# Mutations in a minibinder against RuvC

The target was the crossover junction endodeoxyribonuclease RuvC from Alphaproteobacteria.

Target sequence: MTENLILGIDPGLKNTGWGVINSFKNKESYLSHGVIKTSSKDNLGQRLFSIFSGVTKLTQEYKPSFISVEKIFSNINPESTLKLGKARGIIFLVAAMYKIRITEYSPNCVKKNLTGYGHASKFQIIEMIKRLYPEVGLIEDNAADALAVATCHSMQTQHKVKI

Starting minibinder: QSRHERFMERYFRRNPGRLGRMARRARRAVRAGRSRRARRLIRRLRRRARPRPENIDLHAVIFLIRREFLRRARAAAQ

Backbone model:
Amino acid sequence: MTENLILGIDPGLKNTGWGVINSFKNKESYLSHGVIKTSSKDNLGQRLFSIFSGVTKLTQEYKPSFISVEKIFSNINPESTLKLGKARGIIFLVAAMYKIRITEYSPNCVKKNLTGYGHASKFQIIEMIKRLYPEVGLIEDNAADALAVATCHSMQTQHKVKI
Amino acid sequence: QSRHERFMERYFRRNPGRLGRMARRARRAVRAGRSRRARRLIRRLRRRARPRPENIDLHAVIFLIRREFLRRARAAAQ
């Protein structure tokens, strides 16, 4: 029987949230979470390199079986979408470098999996994460979203049968 | 007994009403291997659990019941 570490990522140029769970015997347990922060005073290349370096270190430390990310919501403004796409590109690059499977989940799928609603508020997501993983304590939005997408992956890959 | 099982037992004690009883029945159906009944009850719970602050514990209970259901369904398929 194989432990299954899942690295969830909530990409963002300024803040990239991350969370690690262990999905073993269909039981999710919390390992860690955090946020990779970049400075708006740095140029784009420096900021992307910071994200790359941070995610690379996480991959080396945890050696996850999967990286899970949230899909881009296309209704945000074009400039924010481009910045998000650049940050997301770094995550895919790291996954390829370490030959780690990467999966994407829509925001509605992640929210519905966790709370039963596709339109769950940030408050509801955080409160659900705290109930599932009491060890997190005080947690930032980006890290909670990262744990949520990792949890969604664990639930979706345990069996084809959906409820 | 796990932390999540204790959480669910506390929820059932504090919520003897309609939704709490339905959640308890869903958990029993999952544990009894009654897959069709369990699926029906979980779906009904998800429809009835409104997205309000007082229902956050119920949403967590539903998630945990779904997790166990999927675990047992996977084991049975082997």
């Amino acid at each position: 029987m194989t432990e299954n570490l899942i690295l969830g990522i909530d990409p963002g140029l300024k803040n990239t949230g991350w969370g690690v769970i262990n999905s073993f015997k269909n039981k999710e347990s919390y390992l860690s979470h955090g946020v990779i922060k970049t400075s708006s005073k740095d140029n784009l290349g420096q900021r992307l390199f910071s994200i790359f370096s941070g995610v690379t270190k996480l991959t080396q430390e945890y050696k996850p079986s999967f990286i899970s990310v949230e899909k881009i919501f296309s209704n945000i403004n074009p400039e924010s979408t481009l910045k998000l796409g650049k940050a997301r590109g770094i995550i895919f690059l790291v996954a390829a470098m370490y030959k780690i499977r990467i999966t994407e989940y829509s925001p509605n799928c992640v929210k519905k999996n966790l709370t039963g609603y596709g339109h769950a508020s940030k408050f509801q997501i955080i409160e659900m994460i705290k109930r599932l993983y009491p060890e997190v304590g005080l947690i930032e939005d980006n890290a909670a979203d990262a744990l949520a997408v990792a949890t969604c992956h664990s639930m979706q890959t345990q069996h084809k049968v959906k409820i | 007994q796990s932390r999540h099982e204790r959480f669910m037992e506390r929820y059932f004690r504090r919520n003897p009403g309609r939704l709490g009883r339905m959640a308890r029945r869903a958990r029993r159906a999952v544990r009894a291997g009654r897959s069709r009944r369990a699926r029906r009850l979980i779906r009904r719970l998800r429809r009835r659990a409104r997205p309000r602050p007082e229902n956050i514990d119920l949403h967590a209970v539903i998630f945990l019941i779904r997790r166990e259901f999927l675990r047992r369904a996977r084991a049975a398929a082997q």

All structures and outcomes here reflect computational predictions of the interface, not laboratory measurements.

## R46I and R52T

The R46I/R52T variant was predicted to bind about as strongly as the starting design, which remained the running best. In binder helix 3, Ile46 replaced arginine's hydrogen bonds to the backbone of target Lys112 and Ile163 with packing against Gly116, perhaps an even trade. Binder loop position 52 only grazed target Gln124 with either side chain.

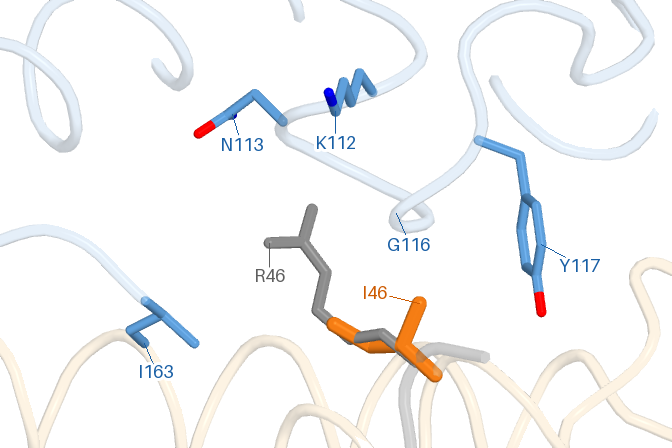
R46I, with the old side chain gray, the new one orange, and target residues including Lys112, Gly116 and Ile163 blue. These views use one predicted model apiece and draw its polar contacts as dashes; the discussion ignores those that don't recur across predictions.

## R66L and A73I

R66L with A73I was predicted to be affinity-reducing and was dropped. In binder helix 4, Leu66 still met target Ile163 but lost arginine's Met155 contact and hydrogen bond to the Asn113 backbone. Binder Ile73 touched target Val161 instead of His159. Lost hydrogen bonding may have contributed.

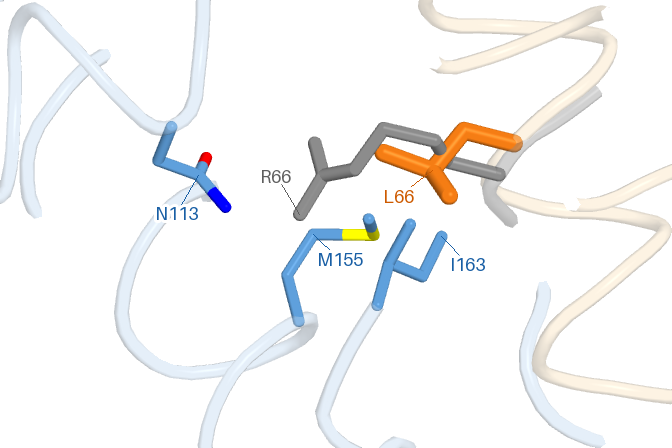
R66L beside target Asn113, Met155 and Ile163.

## A60R and R74Y

A60R with R74Y greatly weakened predicted affinity and was discarded. In helix 4, binder Ala60 had rested against target Met128 and Arg131, and binder Arg74 had engaged target Gln158 and His159. The variant could not be placed reliably, so crowding or repulsion near target Arg131 remained conjecture.

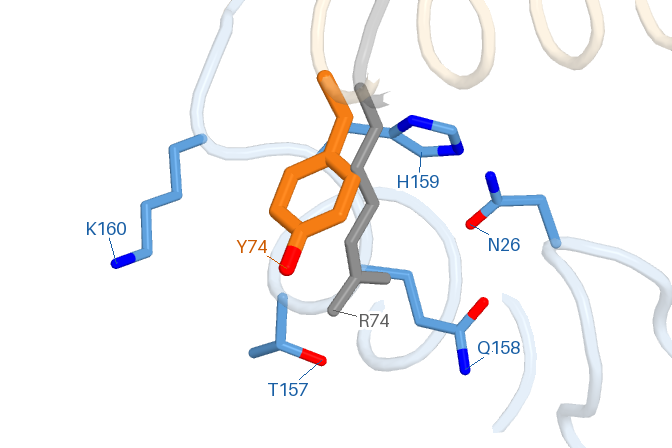
R74Y with target Asn26, Gln158 and His159.

## R3Y and R67K

The R3Y/R67K variant was predicted to bind more strongly and became the running best. In helix 1, binder Tyr3 kept its contact with target Pro134 and exchanged a salt bridge to Glu135 for a hydrogen bond to the Arg131 backbone. Binder Lys67, still positive, preserved the salt bridge to target Glu28 and packing on Met155 but left Lys27. Neither mutation was tested alone.

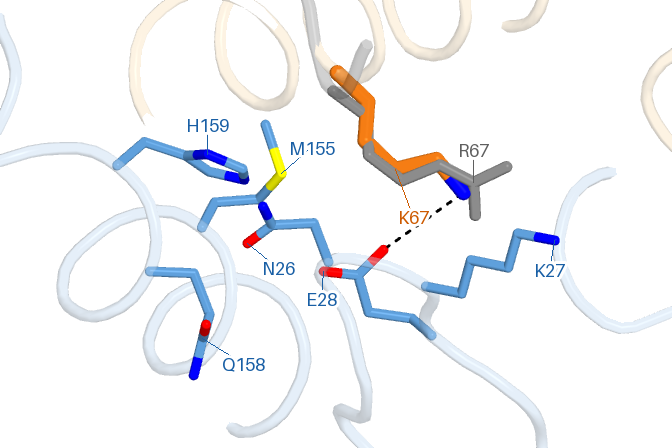
R67K near target Lys27, Glu28 and Met155.

## A60V

A60V was computed to be affinity-enhancing and was carried forward. Binder Val60 retained alanine's contacts with target Met128 and Arg131 and also reached Leu132, suggesting that a modestly larger nonpolar group filled this site better.

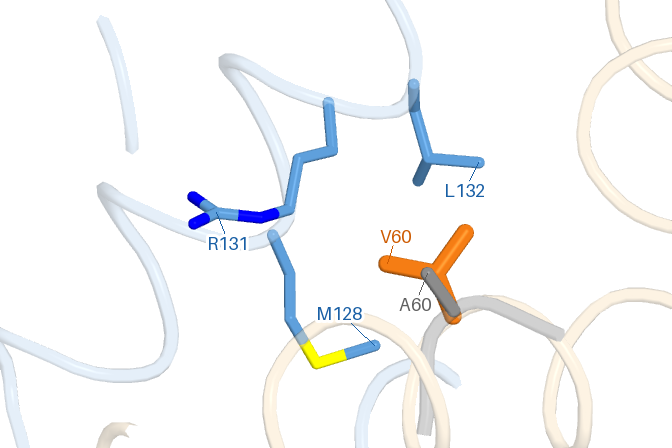
A60V against target Met128, Arg131 and Leu132.

## L64M and R71Y

L64M with R71Y left predicted affinity about as it was, and neither was kept. In helix 4, binder Met64, like leucine, only brushed target Leu132. Binder Tyr71 added target Lys25 to the existing Asn26 contact, while binder Val60 lost its packing against target Leu132.

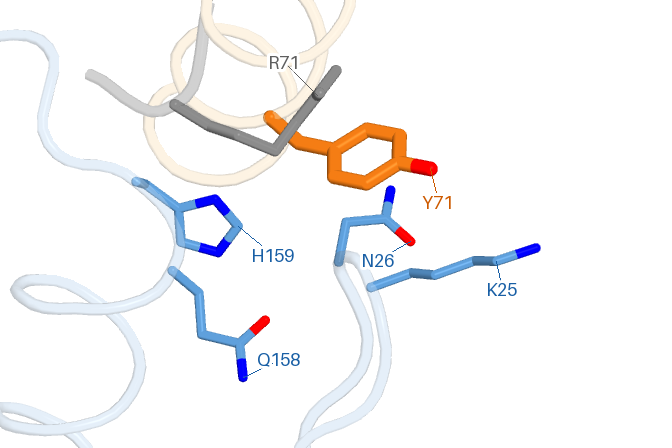
R71Y beside target Lys25 and Asn26.

## R46N and V60I

The R46N/V60I variant was predicted to bind more weakly than the running best and was dropped. Binder Asn46 kept a hydrogen bond from its own backbone to target Tyr117. Binder Ile60 contacted target Met128 and Arg131 but no longer Leu132. Isoleucine may have fitted less well than valine, although its effect was not isolated.

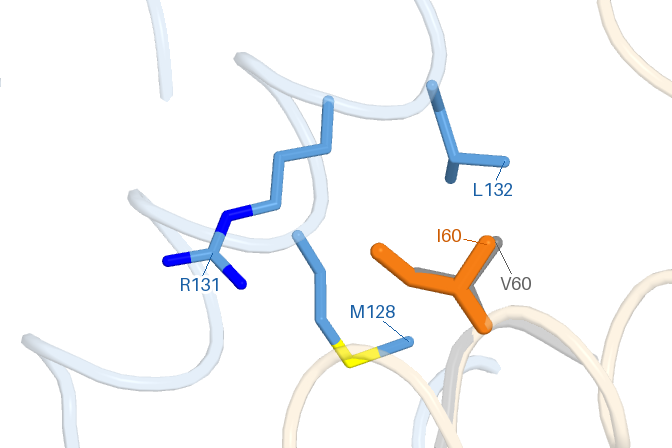
V60I with target Met128, Arg131 and Leu132.

## F63T and R74Y

F63T with R74Y was modelled as strongly affinity-reducing and was discarded. Binder Phe63, in helix 4, had packed against target Asn113, Leu114, Leu132, Thr151 and Met155, a largely nonpolar patch that the small threonine hardly reached. Binder Tyr74 touched target Met1 and His159 but lost the hydrogen bond to the Gln158 backbone. Either loss could have mattered.

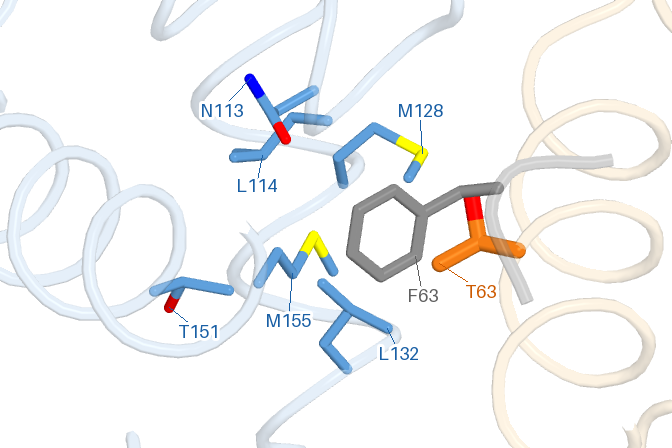
F63T amid target Leu114, Leu132, Thr151 and Met155.

## R47E

R47E left computed affinity essentially unchanged and was not retained. Binder Arg47, in helix 3, had only skimmed target Tyr117, and glutamate made no lasting contact, which probably explained the tolerance of charge reversal.

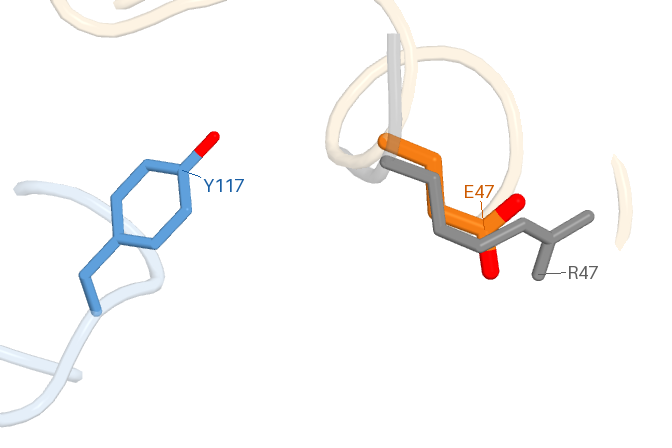
R47E near target Tyr117.

## F7K and R71K

The F7K/R71K variant was predicted to bind far more weakly than the running best and was rejected. Binder Phe7, in helix 1, had lain against target Arg131; lysine kept that contact but brought like charges together, a plausible penalty. Binder Lys71 still touched target Asn26.

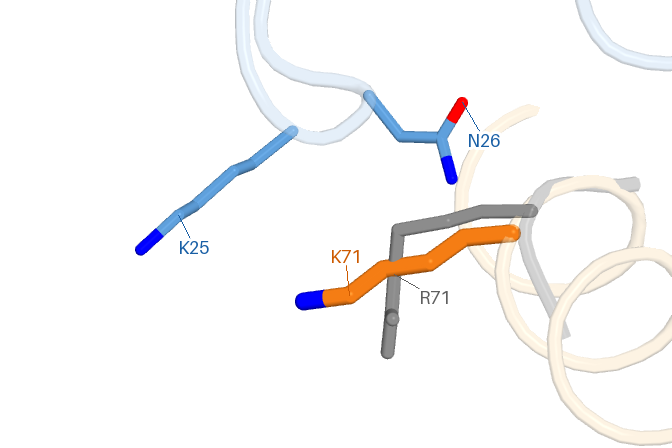
R71K near target Lys25 and Asn26, with the old binder laid onto the new pose.

## R46Y and H59F

R46Y with H59F was predicted to be affinity-enhancing and gave the new running best. Binder Tyr46 packed against target Thr115 and Gly116, replacing a backbone hydrogen bond to Tyr117. In helix 4, binder Phe59 kept histidine's contacts with target Tyr117 and Met128 and added Thr115. The two rings may have covered this surface better, but their contributions could not be separated.

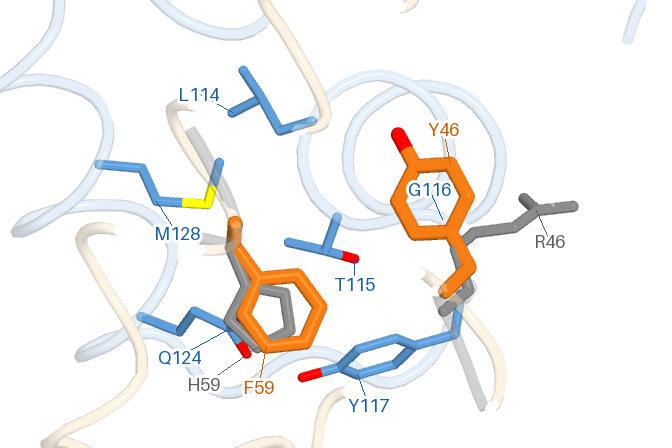
H59F and R46Y around target Thr115, Gly116, Tyr117 and Met128.

## R18A and R71A

R18A with R71A left modelled affinity much the same and was not adopted. Binder position 18, in helix 2, had no stable target contact before or after. Binder Ala71 still touched target Asn26, suggesting that a long side chain was dispensable there.

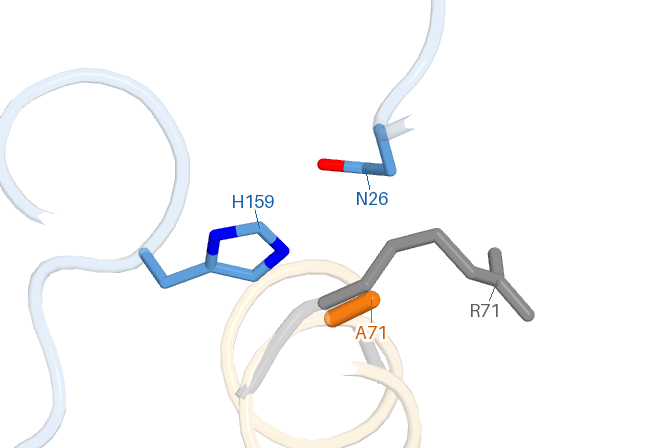
R71A with target Asn26 and His159.

## M8Q and S35P

The M8Q/S35P variant was predicted to bind about as strongly as the running best, which stayed in place. Neither binder position, in helices 1 and 3 respectively, engaged the target consistently before or after mutation.

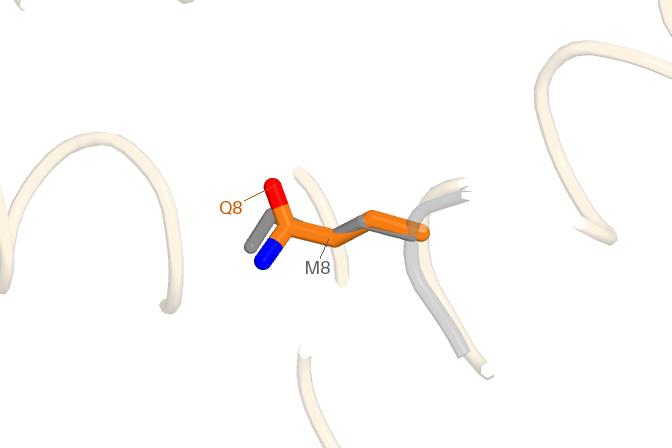
M8Q, with no target residue close enough to draw.

## F63R and K67R

F63R with K67R was computed to be sharply affinity-reducing and was discarded. Binder Arg63 hydrogen-bonded to target Asn113 but lost Leu114 and Thr151, and its charge probably suited the remaining Leu132 and Met155 contacts poorly. Binder Arg67 lay against target Asn26 and Lys27, without lysine's salt bridge to Glu28.

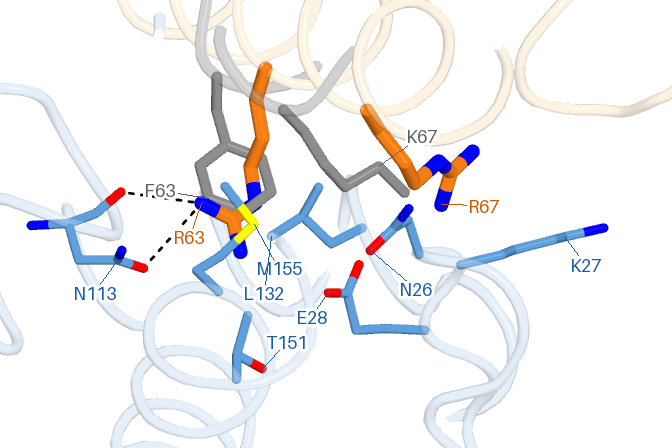
F63R and K67R with target Glu28, Asn113, Leu132 and Met155.

## Y3K and R66Q

Y3K with R66Q weakened predicted affinity and was dropped. Binder Lys3 formed a salt bridge with target Glu135 but gave up tyrosine's contacts with Arg131 and Pro134. The shorter binder Gln66 lost both the hydrogen bond to the target Asn113 backbone and the packing against Ile163.

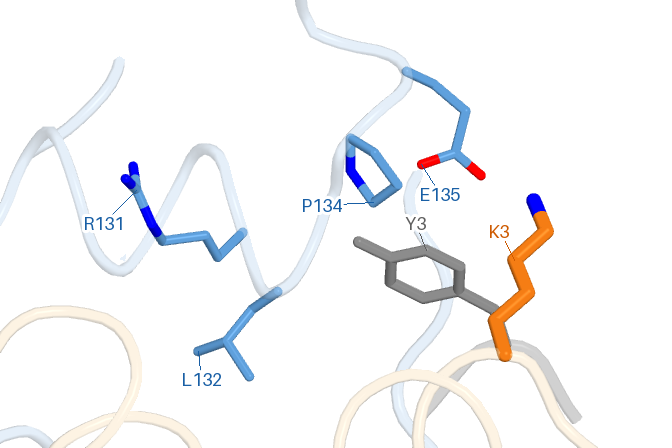
Y3K near target Arg131, Pro134 and Glu135.

## The resulting design and what the predictions favor

The overall best design carried R3Y, R46Y, H59F, A60V and R67K. It was predicted to bind far more strongly than the start, with a confidently modelled interface.

Final sequence: QSYHERFMERYFRRNPGRLGRMARRARRAVRAGRSRRARRLIRRLYRRARPRPENIDLFVVIFLIRKEFLRRARAAAQ

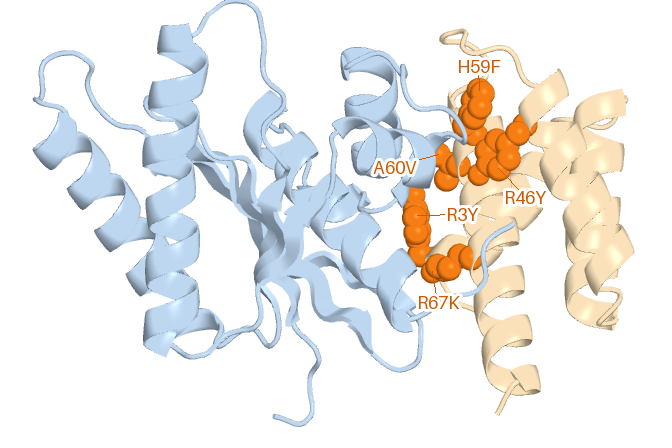
The whole final complex, with the target pale blue, the binder pale orange and side chains differing from the start as orange spheres.

Binder helix 4 carried most of the interface. The predictions favored a nonpolar center of binder Phe59, Val60 and Phe63 over target Leu114, Met128, Leu132 and Met155, with valine's advantage over alanine the only gain isolated by a single mutation. Around it, they favored designs with aromatic binder residues Tyr3 and Phe7 near target Arg131, and binder Tyr46 over target Thr115 and Gly116. Long, positive side chains at binder positions 66, 67 and 74 supplied polar links to target Asn113, Glu28 and Gln158, respectively.

The predictions disfavored variants with a small polar or charged residue at binder position 63, lysine at 7, isoleucine or arginine at 60, or replacement of Arg66 or Arg74, although all of this evidence came from paired mutations. The substitutions tried at binder positions 8, 18, 35, 47, 52 and 64 made little predicted difference.